The target is an RNase A-like domain-containing protein from Enterobacterales.

Target sequence, possibly a single domain of the protein: MGQLKLLEHESIAGAKGGGHTIAKHVAKSSEELLERLARSPGLQSASTFTDLRTAEYAISRALRVNHSLIKHWAQQPASANVLELTYQAGKAVGFGYRQGGAIQLTSNSVRVVLLKKIYNGKPYYILTAYPIIR

Starting nanobody, numbered sequentially along the chain: QVQLVETGGGLVQPGGSLKLSCAASGSIFELSIMGWYRQAPGKQRELVATMGPTGFTDSEDSVKGRFTISRDNAKNTVYLQMNSLKPEDTAVYYCNAYVYSPSDPEYWGQGTQVTVSS

Backbone model:
């Protein structure tokens, strides 16, 4: 049973903070991903979790396996404000495209990016998360 | 107001080494994936290497083992150490910053020429 509610991390209109995982990386179409790559030539890839439930499951697992690292990082006032995590899910969590590519690539790994900044009563939030495209 | 300035390019013989630097101005470095791209005459710009804010790296297969990306967060600078240079590494090398934010802002430097010729 997943406890992660990704919406609690997501930015809303007028908020001072919050992430963009749902807005950019959940249930996006191939056309949306390719358009994003076209707008941002330096972006290496664009990807999406299949749906919100898959995203919450995969991200929750990434947070759990990295629990000690996150705890240490969050308790260090002088540590960097950003923490990047990688998690190998062992099964497909989504798909994406490389910049300049037309071939859809399946992904079974996840990057989670945390920002050490208070949001919705928590000392850090998920700035973004996405399936990794290699 | 964000600027990326590359330095360190030049002419070098095959087998030689160069170290490129990219200094970022503005407050974007902490939240950026920093990257090096290159463009040879008549070719498309291609990725060379990237480094995320906390040190995760990726690099193109043709440069693995020869090129190393690094960053100095105190100086807002990213580096590309290029060893065992080959004529096919000749290109303009560009620094790029992709910022983790809703609008996907990215910034490019003006480029620095690397020429590998005997």

All structures and binding outcomes here come from prediction; none has been measured.

## Trial 1: E106M

With E106M, in the binder's CDR3 loop, computed binding goes down. Glu106 rests against target Ser40 and Gly42 and hydrogen bonds to the Gly42 backbone. The variant cannot be placed reliably on the target, so its contacts are unknown. Methionine offers length without a carboxylate, probably a poor match for an exposed backbone. The starting design remains the incumbent, the best so far.

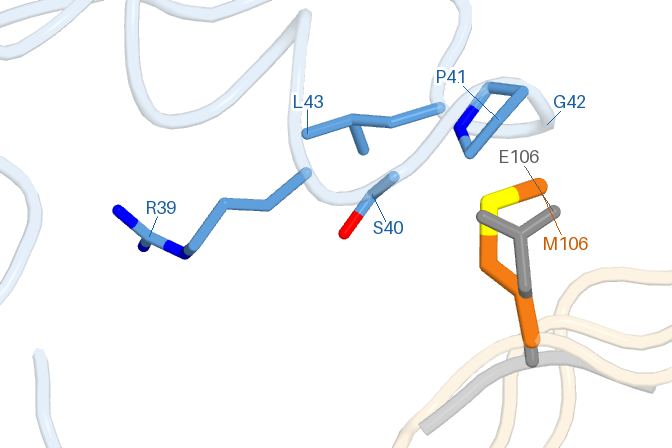
E106M, overlaid on the earlier pose, with the old side chain in gray, the new one in orange and target Arg39 to Leu43 in blue. Throughout, dashed lines are the polar contacts of just the one model drawn; the text counts only contacts that most of the models share.

## Trial 2: N96Y

The CDR3 mutation N96Y comes out far ahead in the prediction. Asn96 only grazes target Gly42, whereas Tyr96 lies against it and hydrogen bonds to its backbone. Binder Glu106 also gains a hydrogen bond to the backbone of target Leu43. Glycine leaves its main chain accessible, and the longer tyrosine appears to bridge a gap that asparagine cannot. N96Y joins the incumbent.

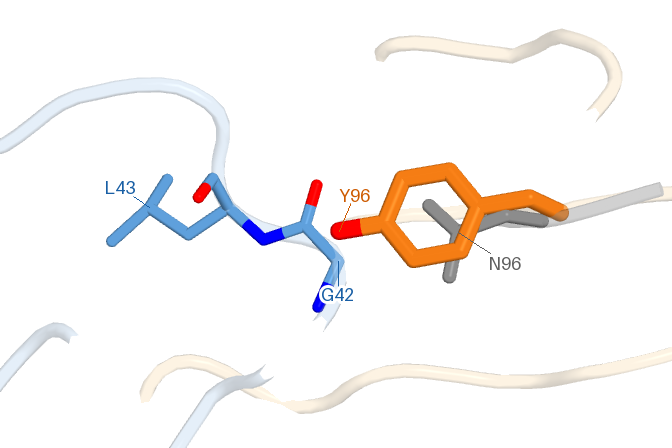
N96Y beside target Gly42 and Leu43.

## Trial 3: P102I

Predicted affinity is much lower with P102I, and the mutation is dropped. In CDR3, the backbone of Pro102 accepts a hydrogen bond from target Lys24; the isoleucine variant has no dependable pose to compare. Because proline restricts backbone rotation, it may hold the loop in a shape that suits this site.

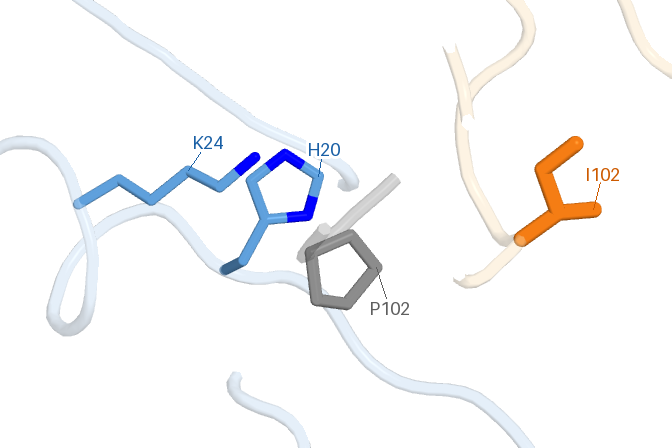
P102I, overlaid on the earlier pose, near target His20 and Lys24.

## Trial 4: E106D

E106D is predicted to be very harmful. Asp106 keeps the contact with target Ser40 and the hydrogen bond to the Gly42 backbone, but loses the packing against Gly42 and the bond to the Leu43 backbone. A new hydrogen bond from the backbone of binder Asp104 to target Ser40 does not compensate. With charge unchanged, the likely problem is a side chain one methylene too short. Glu106 stays.

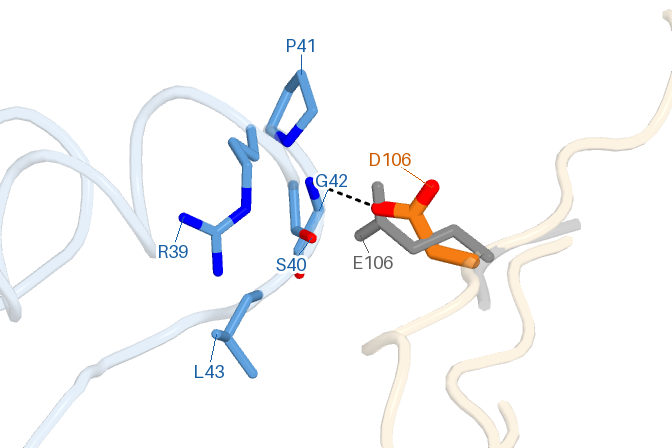
E106D alongside target Ser40, Gly42 and Leu43.

## Trial 5: S101N

S101N, in CDR3, comes out behind in the prediction and is not kept. Both residues use their backbone to hydrogen bond to target Lys24. The variant even adds a hydrogen bond from binder Tyr98 to that lysine and a salt bridge from binder Asp104 to target Arg39, so the contacts do not explain the decline.

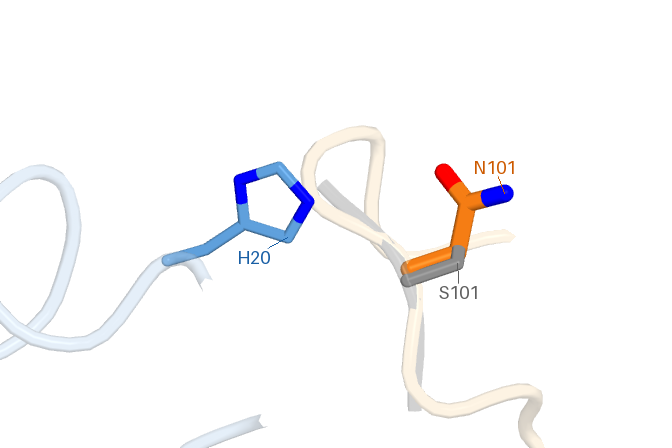
S101N near target His20.

## Trial 6: P105D

Computed binding goes up with P105D. Neither proline nor aspartate at this CDR3 position makes lasting contact with the target, although Thr54, in CDR2, gains a hydrogen bond to the backbone of target Glu84. The benefit may be indirect, through loop flexibility or added negative charge near a basic patch. The incumbent is now N96Y+P105D.

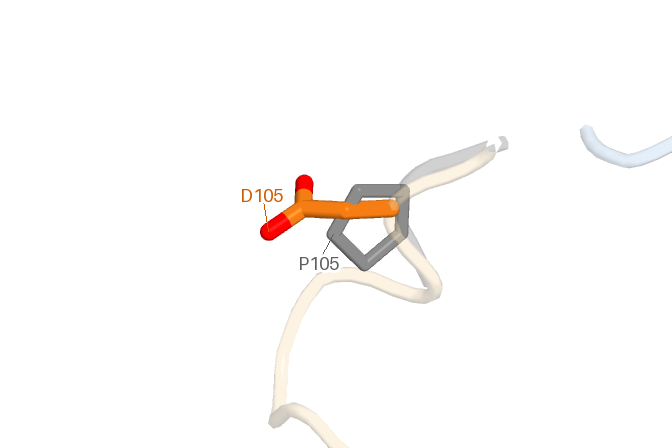
P105D, with no target residue close enough to be drawn.

## Trial 7: E106D

Tried again with Asp105 present, E106D sends computed binding sharply down. Asp106 merely brushes target Ser40, Pro41 and Gly42, without glutamate's hydrogen bonds to the Gly42 and Leu43 backbone. Binder Thr54 also loses its bond to the target Glu84 backbone. A similar outcome in both backgrounds strengthens the inference that reach matters, and Glu106 is retained.

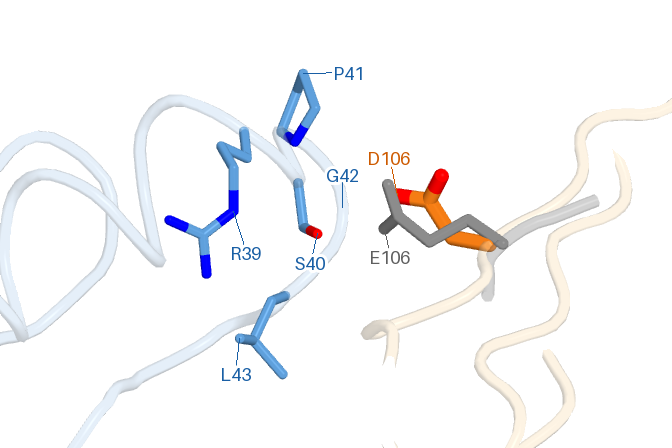
E106D beside target Ser40, Pro41 and Gly42.

## Trial 8: E30T

The CDR1 mutation E30T lowers predicted affinity and is set aside. In the incumbent, Glu30 makes only glancing contact with target Asn81 and Val82; Thr30 skims Val82 alone. The shorter, branched side chain may be unable to reach Asn81, but such faint contacts make a tentative explanation.

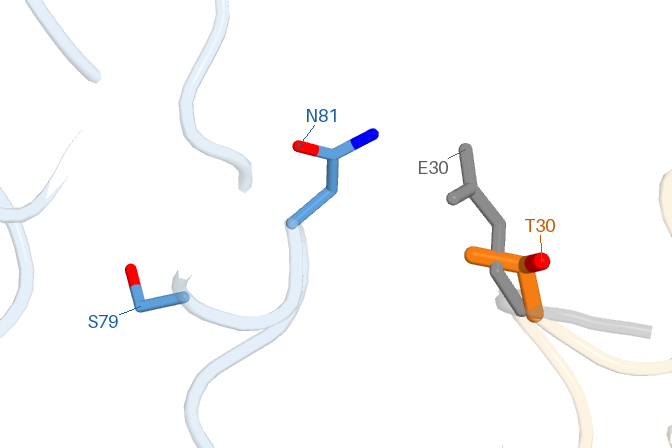
E30T near target Ser79 and Asn81.

## Trial 9: D104N

D104N falls far behind in the prediction. Asp104, in CDR3, forms salt bridges with target Lys24 and Arg36, and asparagine replaces them with hydrogen bonds. Elsewhere, the binder's Pro102 backbone gains a bond to target Lys24, while its Thr54 loses the bond to the target Glu84 backbone. Since aspartate and asparagine are close in size, the missing negative charge is the likeliest cause. Asp104 stays.

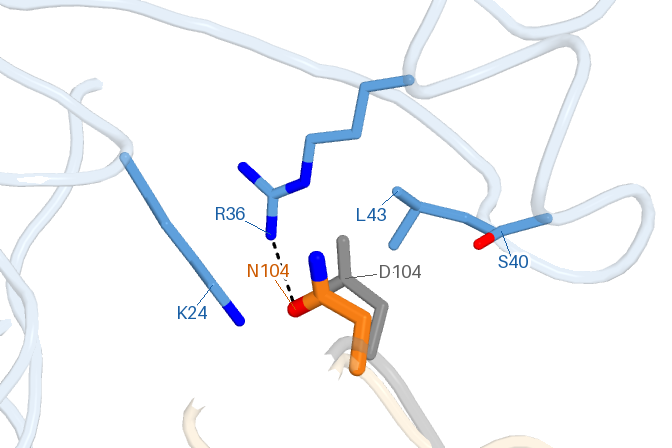
D104N among target Lys24, Arg36, Ser40 and Leu43.

## Trial 10: G52Q

G52Q, in CDR2, is predicted to be strongly harmful and is discarded. Gly52 scarcely meets target Glu84, and the glutamine variant yields no trustworthy model of the complex. A long side chain may crowd this spot, though there are no new contacts to confirm it.

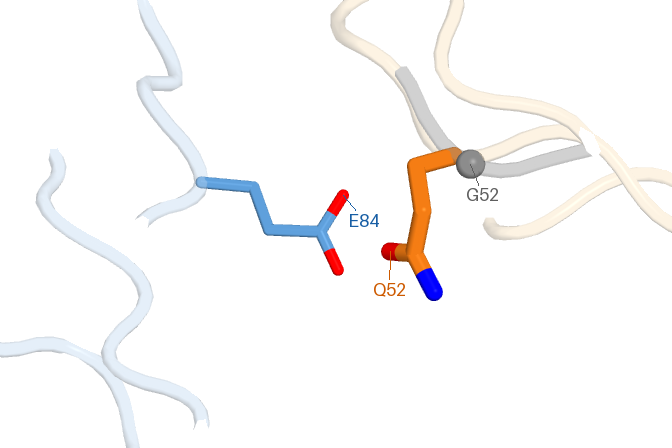
G52Q next to target Glu84.

## Trial 11: S101Q

With S101Q, predicted affinity is far lower. Ser101 hydrogen bonds to target Lys24 through its backbone, while the variant's placement is too uncertain to assign contacts. Asparagine is unfavorable here and the longer glutamine more so, suggesting that this part of the loop needs a small residue. The incumbent keeps serine.

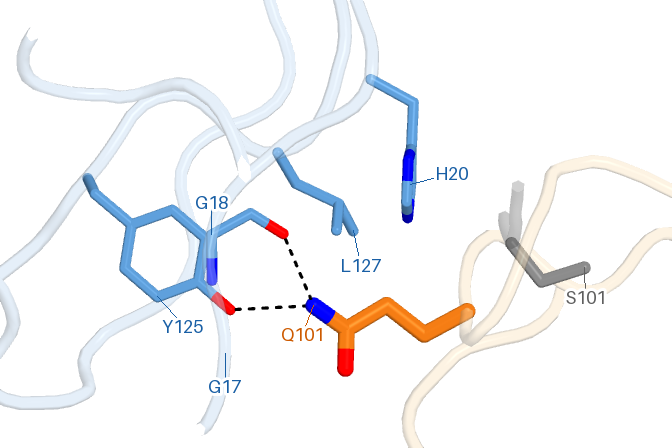
S101Q near target Gly17, Gly18, His20, Tyr125 and Leu127.

## Trial 12: F56Y

F56Y leaves computed binding essentially unchanged. Either ring at this CDR2 position lies against target Glu84 and Arg111. The added hydroxyl finds no hydrogen bond partner on the target, so the shared aromatic surface seems to do the work. Phe56 remains.

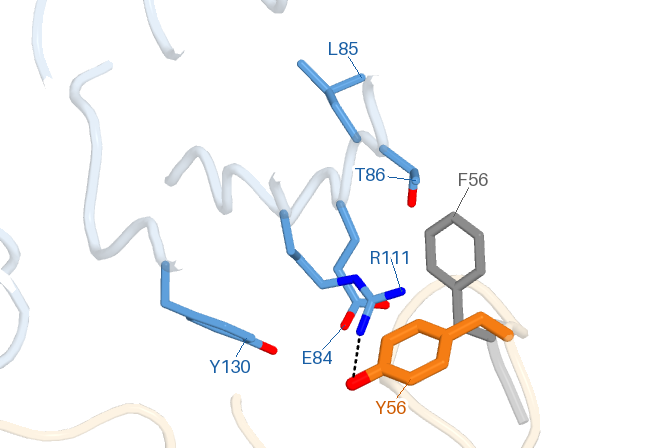
F56Y beside target Glu84, Thr86, Arg111 and Tyr130.

## Trial 13: Y96N

The reversion Y96N comes out behind in the prediction. Asn96 gives up tyrosine's packing and backbone hydrogen bond at target Gly42. Binder Tyr37 also loses contact with Gly42, Glu106 shifts from target Ser40 to Pro41, and binder Thr54 loses its bond to the target Glu84 backbone. A new hydrogen bond from binder Tyr100 to target Tyr130 is not enough. Tyr96, which appears to steady its neighbors, is kept.

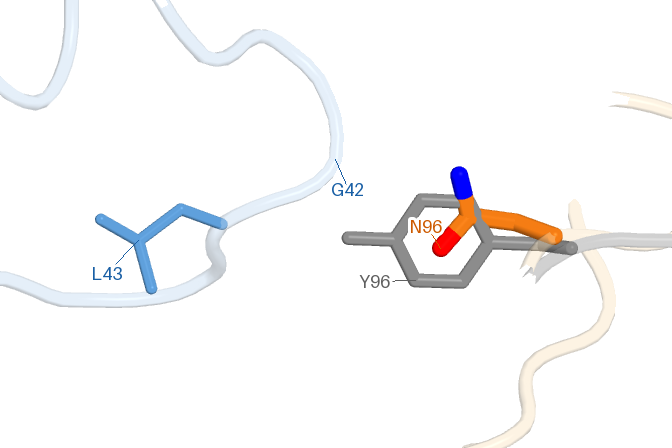
Y96N next to target Gly42 and Leu43.

## Trial 14: Y96R

Computed binding drops steeply with Y96R. Like tyrosine, arginine touches target Gly42 and hydrogen bonds to its backbone. However, binder Tyr37 loses its packing there, and binder Glu106 loses its hold on target Ser40 and the Leu43 backbone. A flexible, positive side chain may disturb an arrangement that the neutral ring supports. The incumbent stands.

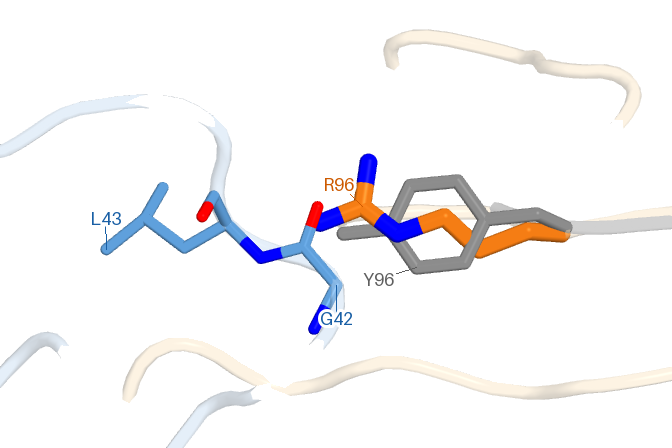
Y96R with target Gly42 and Leu43.

## Trial 15: Y98R

Y98R, in CDR3, is predicted to be harmless but brings no gain, so it is not adopted. Arg98 preserves tyrosine's packing against target Leu43 and loses the hydrogen bond to target Arg36. That bond may be dispensable, with arginine's aliphatic stem standing in for the ring against leucine.

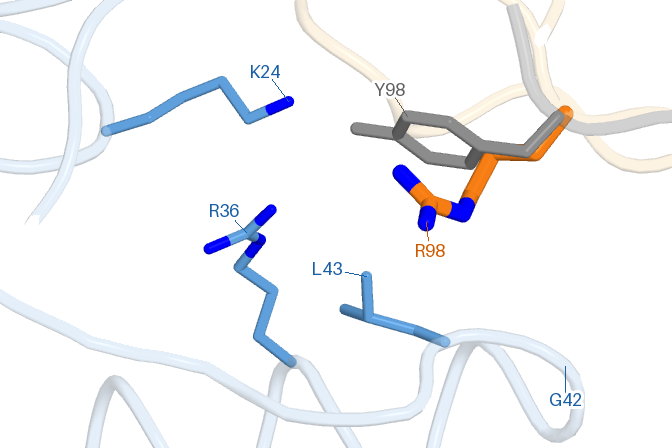
Y98R among target Lys24, Arg36, Gly42 and Leu43.

## Trial 16: Y100H

Y100H makes predicted affinity much lower. Tyr100, in CDR3, hydrogen bonds to target Glu84 and nestles against Val113, Leu127 and Thr128. Histidine retains only Leu127 and Thr128, probably because its smaller, more polar ring cannot span the site. Binder Glu30 and Thr54 gain packing against target Asn81 and Val82, respectively, but Thr54 loses its bond to the Glu84 backbone. Tyr100 stays.

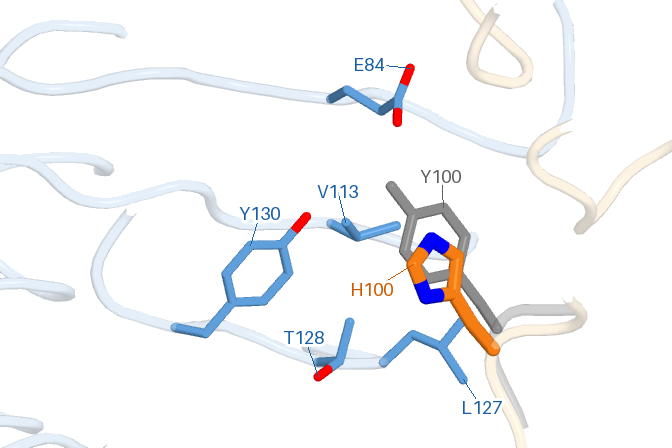
Y100H surrounded by target Glu84, Val113, Leu127, Thr128 and Tyr130.

## Trial 17: D58E

D58E comes out level in the prediction. Asp58, in CDR2, has no persistent target contact, and the longer glutamate only just reaches target Gln44. The position seems too peripheral for this conservative mutation to matter, and the incumbent is unchanged.

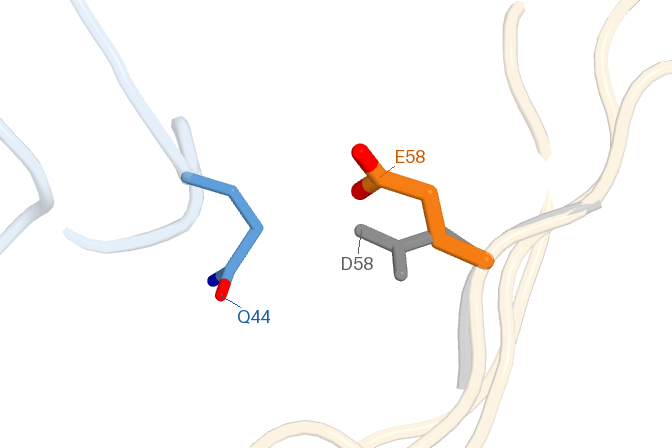
D58E near target Gln44.

## Trial 18: G52S

G52S is predicted to be helpful and is carried forward. Where glycine hardly contacts target Glu84, serine hydrogen bonds to it. Nearby, binder Thr54 gains packing against target Val82 and loses its bond to the Glu84 backbone. Set beside G52Q, this suggests room for a short hydrogen bond donor but not a long one.

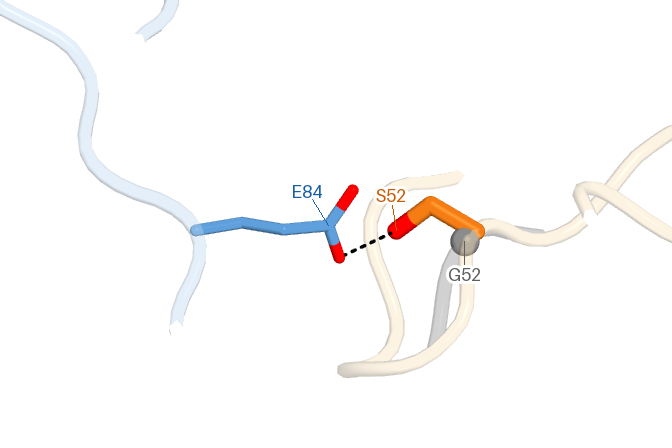
G52S beside target Glu84.

## What the predictions favor

The best design is G52S+N96Y+P105D, with predicted affinity far higher than the starting nanobody's and a confidently modelled interface.

Final sequence: QVQLVETGGGLVQPGGSLKLSCAASGSIFELSIMGWYRQAPGKQRELVATMSPTGFTDSEDSVKGRFTISRDNAKNTVYLQMNSLKPEDTAVYYCYAYVYSPSDDEYWGQGTQVTVSS

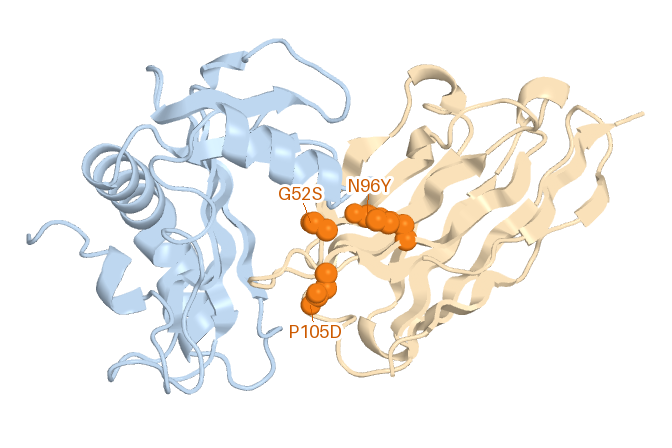
The final complex, with the target in pale blue, the binder in pale orange and the side chains of G52S+N96Y+P105D as orange spheres.

Along the target loop from Ser40 to Gln44, the predictions favor side chains that reach the exposed backbone and hydrogen bond to it. Binder Tyr96 and Glu106 do this, flanked by framework residues Tyr37, Leu47 and Trp108. Asparagine or arginine at 96, and aspartate or methionine at 106, are disfavored.

Opposite target Lys24 and Arg36, they favor the negative charge of binder Asp104 over a neutral amide. The surrounding CDR3 does best with a small serine at 101, proline at 102 and aspartate at 105, the last without any steady target contact. Larger amides at 101 and isoleucine at 102 lower computed binding.

Around target Glu84, they favor hydroxyl groups at binder Ser52, Thr54 and Tyr100, with Pro53 and Phe56 packing alongside. The tyrosine also covers hydrophobic target Val113 and Leu127. Glutamine at binder position 52 and histidine at 100 are best avoided, and near target Asn81, glutamate at binder position 30 is preferred to threonine. F56Y, Y98R and D58E are each tolerated without predicted benefit.